Minibinder design against a Pyrobaculum AAA+ ATPase domain-containing protein

Target sequence: MLKIADVARRGMTLIYGPPGSGKTSIAIRLASRVADKILWISTTEGPDLLREAAKRVGADPNQFDFYDFPRAFRQDIAKYILDRIPNYGAAVVDSVTGMTTKQTIDVVTHSALYQIAKEKPIILIAEEDTPSVAYIADHVIHVWYRKNSLGHYIRYIQLEKSRLKPPGPRYIFDIVEGAGIAYLYPIRGREEVRIVEDEKL

Starting binder: MREREREREREREREERRKLFRKFAKKLIKENAKDPDFYGQSNLSPEMKEKVKRRMLRVLMEAMDDLIDEFLEALE

Folding the sequences together gives this model.
């Protein structure tokens, strides 16, 4: 199990990155590991697509109650979760994109979610750097990708901040049909290189 | 003429870097495979574990351009 999932068991975790980076898949996998029943608030994708995403990453869709939450009512997300969270082990908000420091209601909403996170894990998803949320969050996970010269997408994940442990290394990850999400540490420093050098002998 | 000779030299250098990186990638997969987190799940069949290893080796080789400078710097 990825050590990043261990930090998500407590407090508020932010997962952020560009569209198509795999944030939703990572969030589903992490949530499935931290609780038996998850309340999933979506302002983006509908429940059918989210259930398929859960299957693709090897998670049981029945662990999740996916709720399509109208973006127009985003100021009510914290109240909605507070009223329902006793029936769940964790909650996810997909997404808080566009909720920034420029709006007082967005700051108040994030603070209210943080209060809930003291009792039950809260995972937030954002498609862009959201400094106000990153400042408040106990853990910050960055998910991104690069496209190589041949057009292949290479996906990366990193624990950038945690109140529980130092920042982690960059990992490569991919979704492998039948296995879920596989993770790999590409380079960890001179120790990894020395293994290669020793075998030259 | 000269451009063709320089292109041939660059191609040879890339091929040697790719060979070295492939040896590293194979060892990196072998070491990561000792960690249960590499597979994402603890109860995969041996066939599925081999599929994950093959897939992740391919992903590493596709990522070579992103990783090669860090790899070469770490050799020093």
């Amino acid at each position: 199990m990825l050590k990043i999932a261990d930090v998500a068991r407590r407090g508020m975790t932010l997962i952020y990155g560009p569209p198509g980076s795999g944030k939703t898949s990572i969030a589903i996998r992490l949530a499935s590991r931290v609780a038996d029943k998850i309340l999933w608030i979506s302002t983006t994708e509908g429940p059918d697509l989210l259930r398929e995403a859960a299957k693709r990453v090897g998670a049981d869709p029945n662990q999740f109650d996916f709720y399509d939450f109208p973006r127009a009512f985003r100021q009510d997300i914290a109240k909605y979760i507070l009223d329902r969270i006793p029936n769940y082990g964790a909650a996810v908000v997909d997404s808080v994109t566009g909720m920034t420091t420029k709006q007082t209601i967005d700051v108040v909403t994030h603070s209210a979610l943080y209060q809930i996170a003291k009792e039950k894990p809260i995972i937030l998803i954002a498609e862009e750097d959201t400094p106000s949320v990153a400042y408040i969050a106990d853990h910050v996970i960055h998910v991104w990708y690069r496209k190589n010269s041949l057009g292949h997408y290479i996906r990366y994940i990193q624990l950038e901040k945690s109140r529980l442990k130092p920042p982690g290394p960059r990992y490569i990850f991919d979704i492998v049909e039948g296995a879920g999400i596989a993770y790999l540490y590409p380079i960890r420093g001179r120790e990894e290189v020395r293994i290669v050098e020793d075998e030259k002998l | 003429m000269r451009e063709r000779e320089r292109e041939r030299e660059r191609e040879r250098e890339r091929e040697e870097r790719r060979k070295l990186f492939r040896k590293f990638a194979k060892k990196l997969i072998k070491e990561n495979a000792k960690d249960p987190d590499f597979y994402g799940q603890s109860n995969l069949s041996p066939e599925m574990k081999e599929k994950v290893k093959r897939r992740m080796l391919r992903v590493l080789m596709e990522a070579m351009d992103d990783l090669i400078d860090e790899f070469l710097e770490a050799l020093e």

All structures and effects on binding described here come from computational prediction, not from laboratory measurement.

Candidate 1 is I29Y+D66E. Binder I29, in helix 1, rests on target L184, while D66, in helix 2, forms a salt bridge with target R146 and a hydrogen bond with Y156. The candidate scores below the starting design, which remains the incumbent. Y29 only grazes target L184, and E66 keeps the salt bridge but loses the hydrogen bond. Both longer side chains may fit their sites less well.

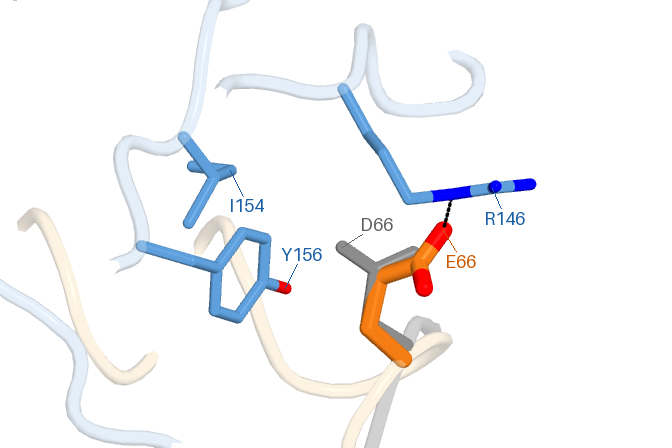
D66E beside target R146, I154 and Y156, with the old side chain gray, the new one orange and target residues blue. These views use one predicted model apiece and draw its polar contacts as dashes; the text follows the consensus of the predictions, so the two can differ.

Candidate 2 is M48W+E70W, both in helix 2. Binder M48 lies against target G178 and A179, and E70 pairs with target R170. The result is a large predicted loss. W48 retains only target G178, and W70 trades the salt bridge for contact with target P186. The rings probably offer too little to replace a flexible side chain and a charge pair.

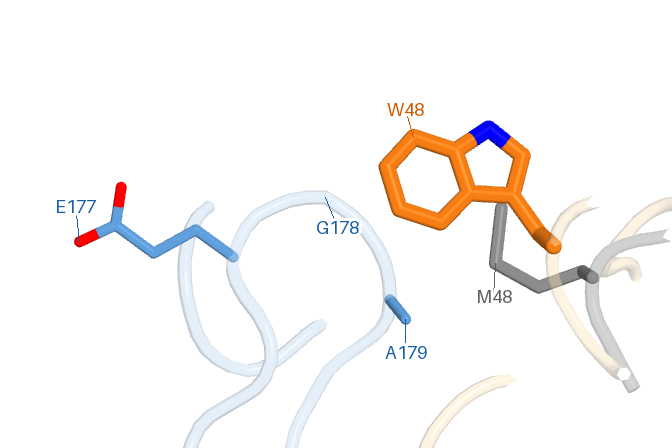
M48W next to target E177, G178 and A179.

Candidate 3 is Q41F+R55Q. Binder Q41, in the loop between the helices, touches target A179 and hydrogen-bonds to its backbone. R55, in helix 2, pairs with target D174 and touches V176. This design is predicted to bind better and becomes the incumbent. F41 spreads over target V57, G58 and G178 through G180, where glycines leave room for a ring. Q55 hydrogen-bonds to target D174 and the I175 backbone, so a neutral polar group seems adequate there. Either substitution could supply the gain.

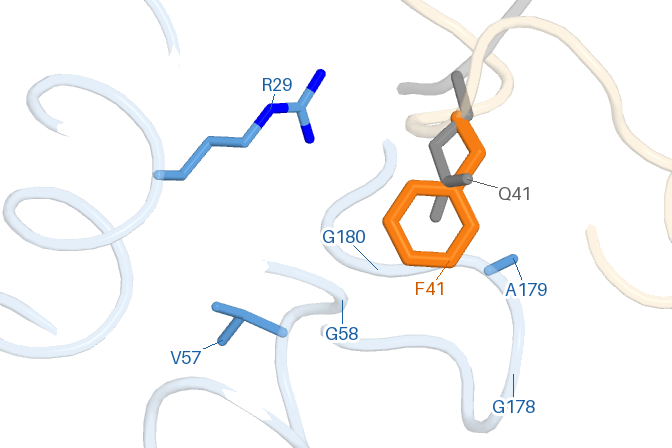
Q41F among target V57, G58, G178, A179 and G180.

Candidate 4 is E62L+A63L, in helix 2. Binder E62 touches target H152 and bonds to N148 through its own backbone, while A63 sits against target I154. The pair scores far below the incumbent. L63 still meets target I154, but L62 makes little contact, the binder shifts, and helix 1 loses contacts along target L184 through P186. Extra bulk in place of a close-fitting alanine may push the binder out of position.

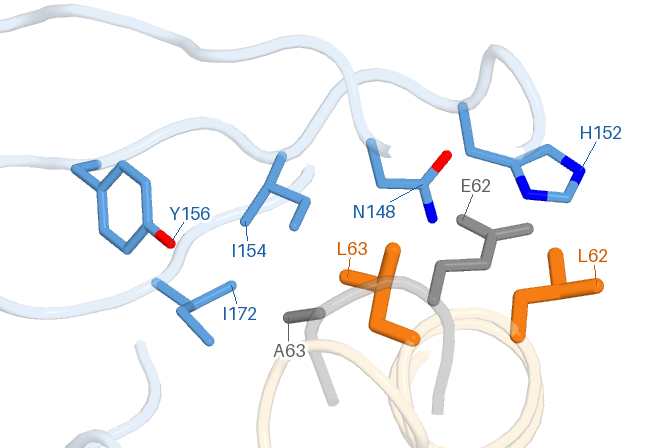
E62L+A63L near target N148, H152 and I154.

Candidate 5 is D37E+S42Y, in the loop. Binder D37 contacts target M1 and L2 and pairs with R33, whereas S42 has no consistent partner. A predicted gain makes this the incumbent. E37 hydrogen-bonds to the backbone of target L2 and K3 and reaches Y183. Y42 covers target R29, V57, G58 and A179 through I181, hydrogen-bonding to R29 and the V57 and I181 backbones, while binder F41 moves to target R33. Tyrosine seems suited to a patch offering both a surface for its ring and polar partners, though its share of the gain is not isolated.

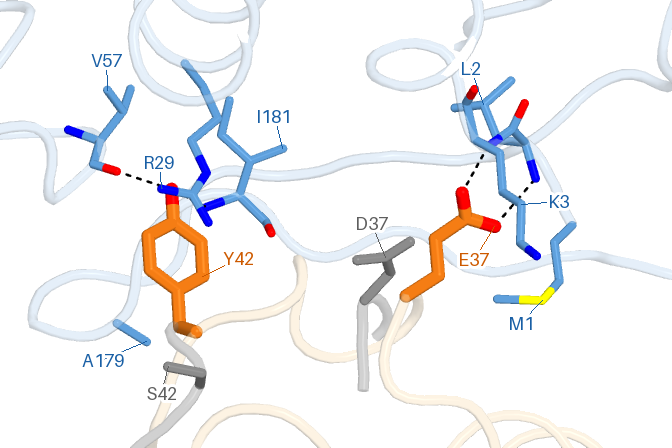
D37E+S42Y with target M1, L2, K3, R29, V57, A179 and I181.

Candidate 6 is F41S+Y42S. In the binder loop, F41 leans on target R33 and Y42 fills the patch around target R29 and G180. The design is predicted to bind worse. S41 makes only glancing contact, S42 has no steady partner, and binder E37 loses its bonds to the target backbone. Serines are probably too small to hold the loop in place.

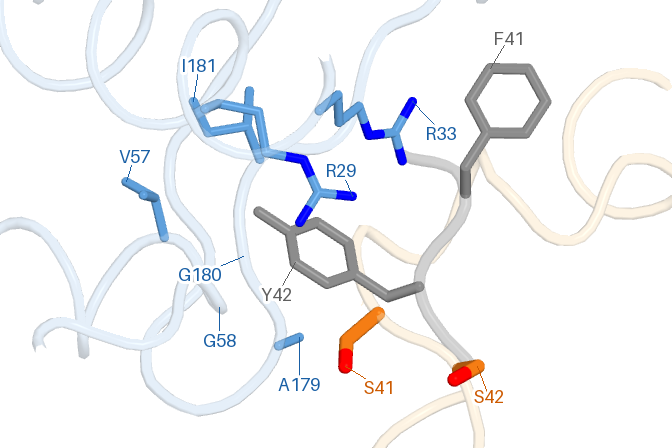
F41S+Y42S facing target R29, R33, V57 and G180.

Candidate 7 is E62L+A74R, in helix 2. Binder E62 contacts target N148 and H152, and A74 touches target V193. The prediction is essentially unchanged, and the incumbent stays. L62 preserves both contacts, while R74 lies near the like charges of target R190 and R194 at no evident net cost. Since leucine is tolerated at binder position 62 here, A63L is the likelier cause of the loss in candidate 4.

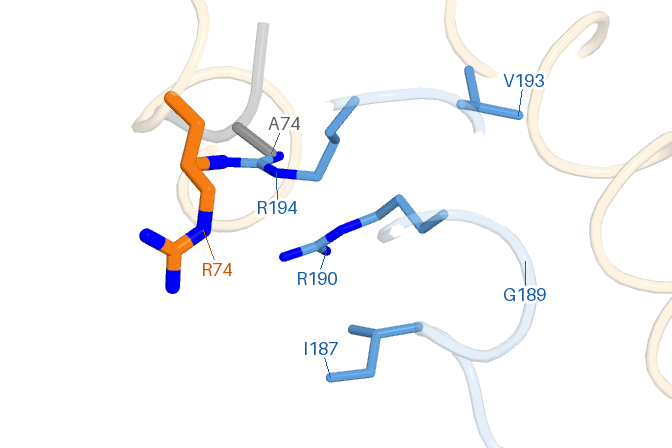
A74R near target R190, V193 and R194.

Candidate 8 is Y42E+L67W. Binder Y42 ties the loop to the patch around target R29, and L67, in helix 2, rests on target P186. This candidate scores far below the incumbent. E42 finds no lasting contact despite the nearby arginine. W67 reaches target I172, L184 and P186, but the binder shifts and its F38 and F41 lose contacts. Removing the loop's ring and crowding the helix may both contribute.

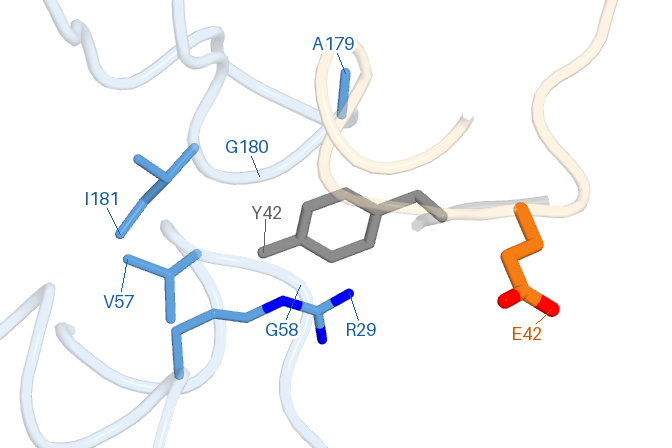
Y42E by target R29, V57, G58 and I181.

Candidate 9 is E37D+F41Q, restoring two starting loop residues. Binder E37 holds the backbone of target L2 and K3, and F41 touches target R33. The outcome is a predicted loss. D37 forms salt bridges with target K3 and R33, and Q41 bonds to the G178 and A179 backbone, but binder Y42 loses its hold on target R29 and a bond to V57. Y42 may therefore depend on its neighbors for positioning.

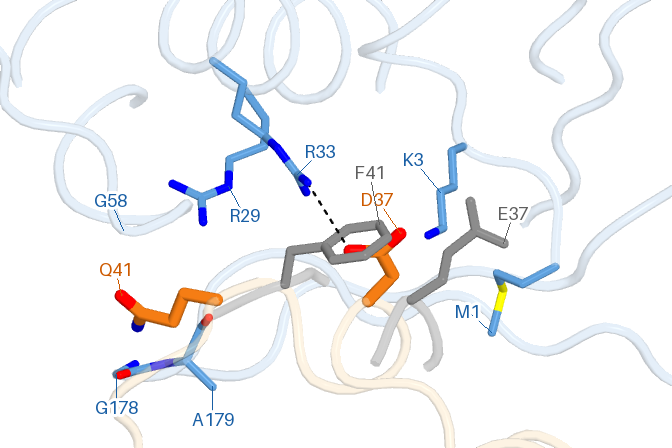
E37D+F41Q with target M1, K3, R33, G178 and A179.

Candidate 10 is D35A+E37Q, in the loop. Binder D35 touches target M1, and E37 contacts target M1 through K3 and Y183. The design is predicted to bind much worse. A35 has no stable contact, Q37 moves to target Y183 and Y185, and binder F38 loses its backbone bond to target Y183. Removing two negative charges plausibly releases the loop from the positive region around the target's N-terminus.

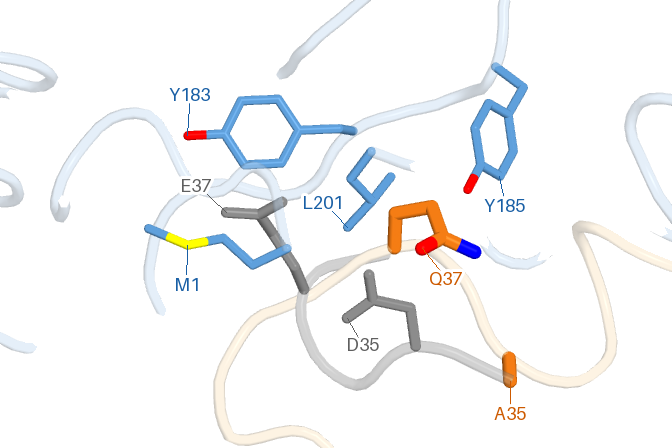
D35A+E37Q near target M1, Y183 and Y185, with the old binder laid onto the new pose.

Candidate 11 is F41E+D66A. Binder F41, in the loop, lies on target R33, while D66, in helix 2, engages target R146 and Y156. A large predicted loss follows. Both new residues merely brush the target, and alanine can supply neither the salt bridge nor the hydrogen bond. Together with candidate 1, this suggests that aspartate's charge and length suit the site, although losing F41 may matter too.

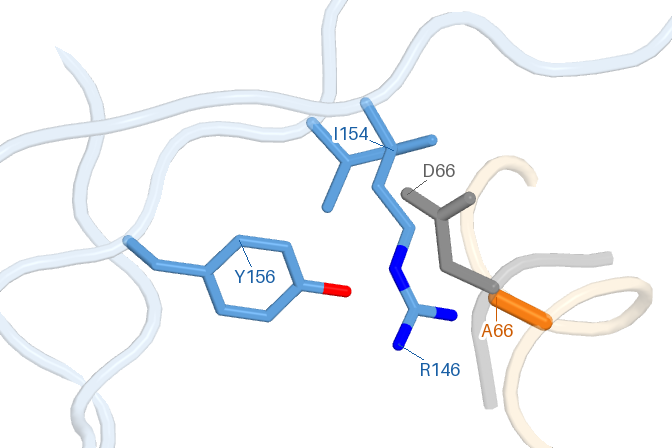
D66A opposite target R146, I154 and Y156.

Candidate 12 is L28M+N32M, in helix 1. Binder L28 sits on target P186, and N32 touches target L184 and hydrogen-bonds to the Y185 backbone. The pair scores well below the incumbent, a large loss. M28 only skims target I187 and V196. M32 lies against target L184 and Y185 without the hydrogen bond. The helix probably needs leucine's branched shape, asparagine's amide, or both.

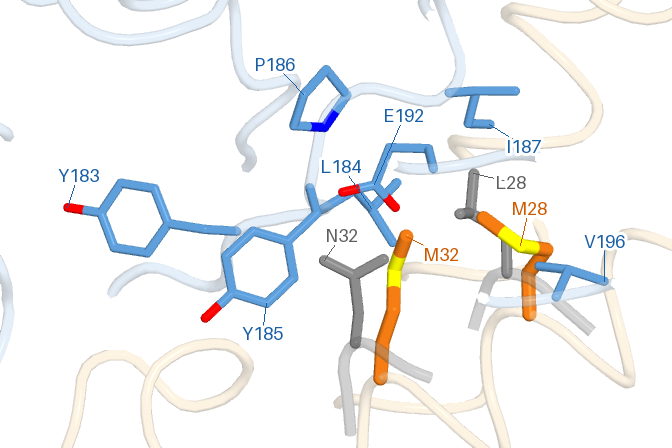
L28M+N32M along target L184, Y185, P186 and I187.

Candidate 13 is F21L+Y42W. Binder F21, in helix 1, has no regular target contact, while Y42, in the loop, both covers and hydrogen-bonds to the patch around target R29. This design is predicted to bind far worse. L21 also stays off the target, and W42 retains only target R29 and G58, with no hydrogen bonds. A ring alone seems insufficient without tyrosine's shape and hydroxyl, though F21L could also disturb the binder's own fold.

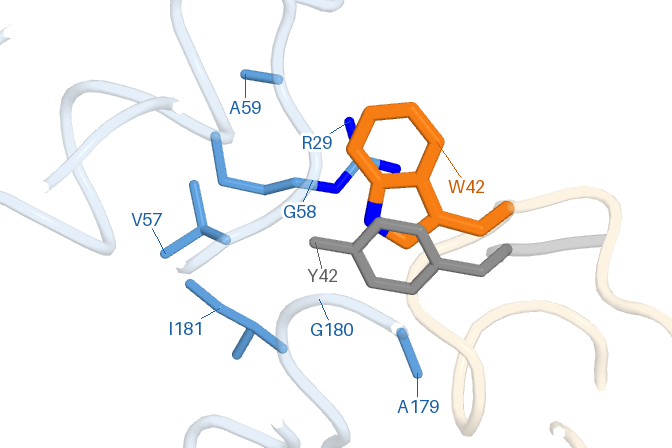
Y42W against target R29, V57, G58 and I181.

Candidate 14 is K51M+E76W. Binder K51, in helix 2, touches target V176 and hydrogen-bonds to the E177 backbone. The terminal E76 bonds through its backbone to target R190. The candidate scores below the incumbent. Both hydrogen bonds disappear, and neither new side chain makes much contact. These sites appear to offer little nonpolar surface in exchange.

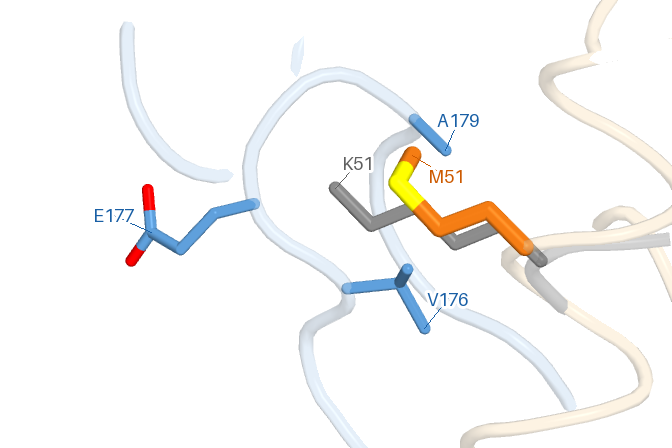
K51M beside target V176, E177 and A179.

Candidate 15 is F24W+E62Y. Binder F24, in helix 1, contacts target I187 and V193, and E62, in helix 2, contacts target N148 and H152. The pair gives a predicted gain and becomes the incumbent. W24 rests on target V193 and I195 and hydrogen-bonds to the V193 backbone, which phenylalanine's ring cannot do. Y62 adds target I154, while binder L20 and K27 gain contacts with the target's C-terminal stretch. Either ring could account for the improvement.

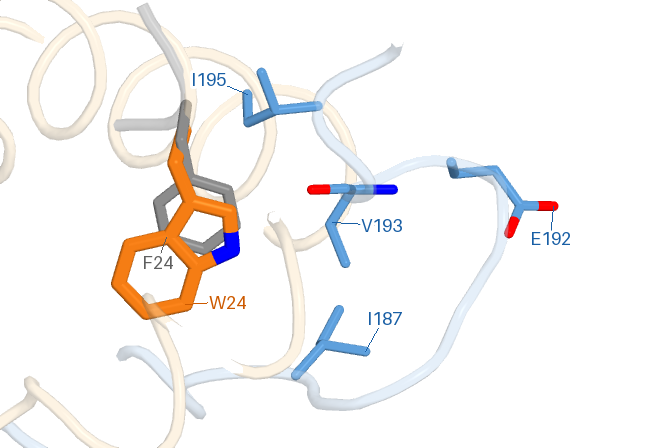
F24W among target I187, E192, V193 and I195.

Candidate 16 is M56P+L75R, in helix 2. Binder M56 covers target A182 and L184, while L75 touches target I195 and bonds through its backbone to K200. The design scores far below the incumbent. P56 keeps only target L184, R75 has no steady contact, and the binder shifts, pulling its W24 away from target I195. Proline probably distorts the helix, and arginine is a poor match for a nonpolar partner.

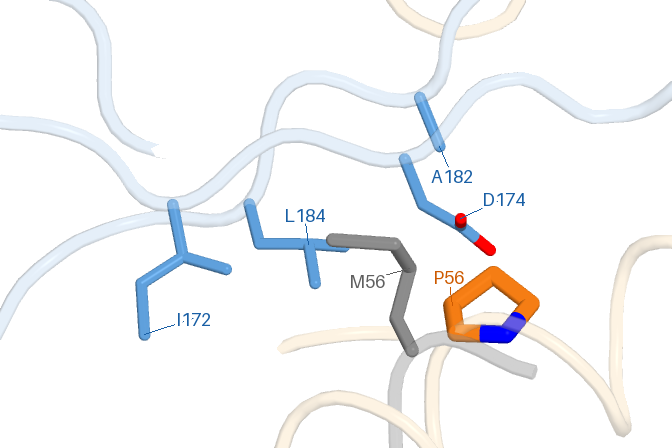
M56P near target D174, A182 and L184.

Candidate 17 is K27E+N32M, in helix 1. Binder K27 lies along target V193 and I195, bonds to the R194 backbone and pairs with E199. N32 bonds to the backbone of target Y185. The predicted loss is large. E27 loses all of lysine's contacts, plausibly because target E199 now repels it. M32 again lacks the hydrogen bond, as in candidate 12, though its effect is never tested alone.

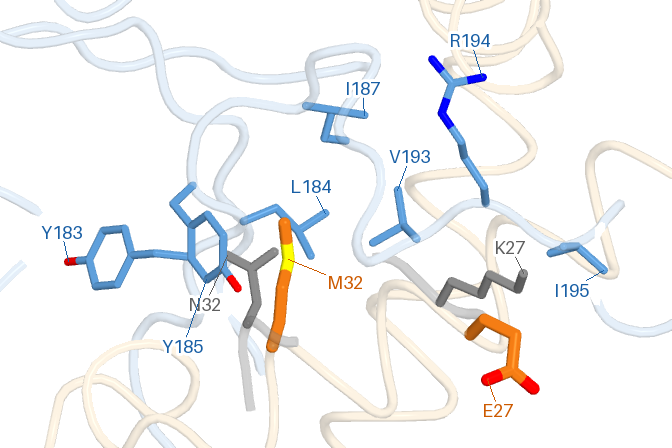
K27E+N32M near target L184, Y185, V193, R194 and I195.

The best design is candidate 15, carrying F24W+D37E+Q41F+S42Y+R55Q+E62Y. It scores far above the starting design, and its interface is predicted with confidence.

Final binder: MREREREREREREREERRKLFRKWAKKLIKENAKDPEFYGFYNLSPEMKEKVKRQMLRVLMYAMDDLIDEFLEALE

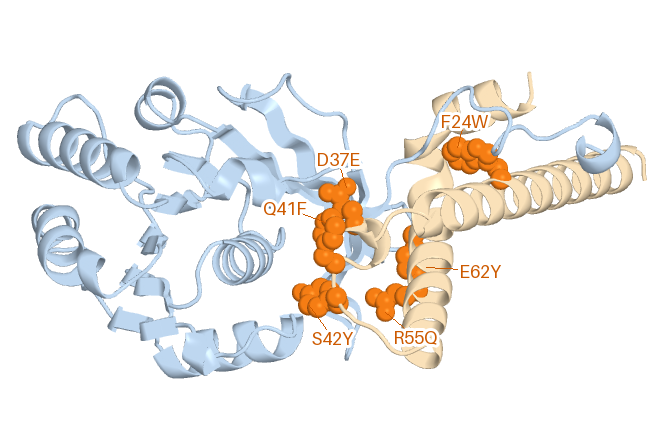
The final complex, with the target pale blue, the binder pale orange and side chains that differ from the start shown as orange spheres.

Because substitutions come in pairs, preferences at single positions are inferences. In the binder loop, the predictions favor tyrosine at 42 for the patch formed by target R29, V57, G58 and A179 through I181, phenylalanine at 41 against target R33, and glutamate at 37 for the target's N-terminus.

In helix 1, they favor W24 and a positive K27 against the target's C-terminal stretch, with branched nonpolar L28 and I29 and the N32 amide along target L184 through I187. In helix 2, they favor nonpolar M48, M56, L67 and L75, a small A63 against target I154, and hydrogen-bonding K51 and Q55. Acidic D66 and E70 match target R146 and R170, and binder position 62 accommodates tyrosine.

The predictions disfavor replacing the loop's rings with small or acidic residues, exchanging hydrogen bonds or salt bridges for nonpolar bulk, enlarging binder A63 or L67, reversing the charge of binder K27, and placing proline inside helix 2.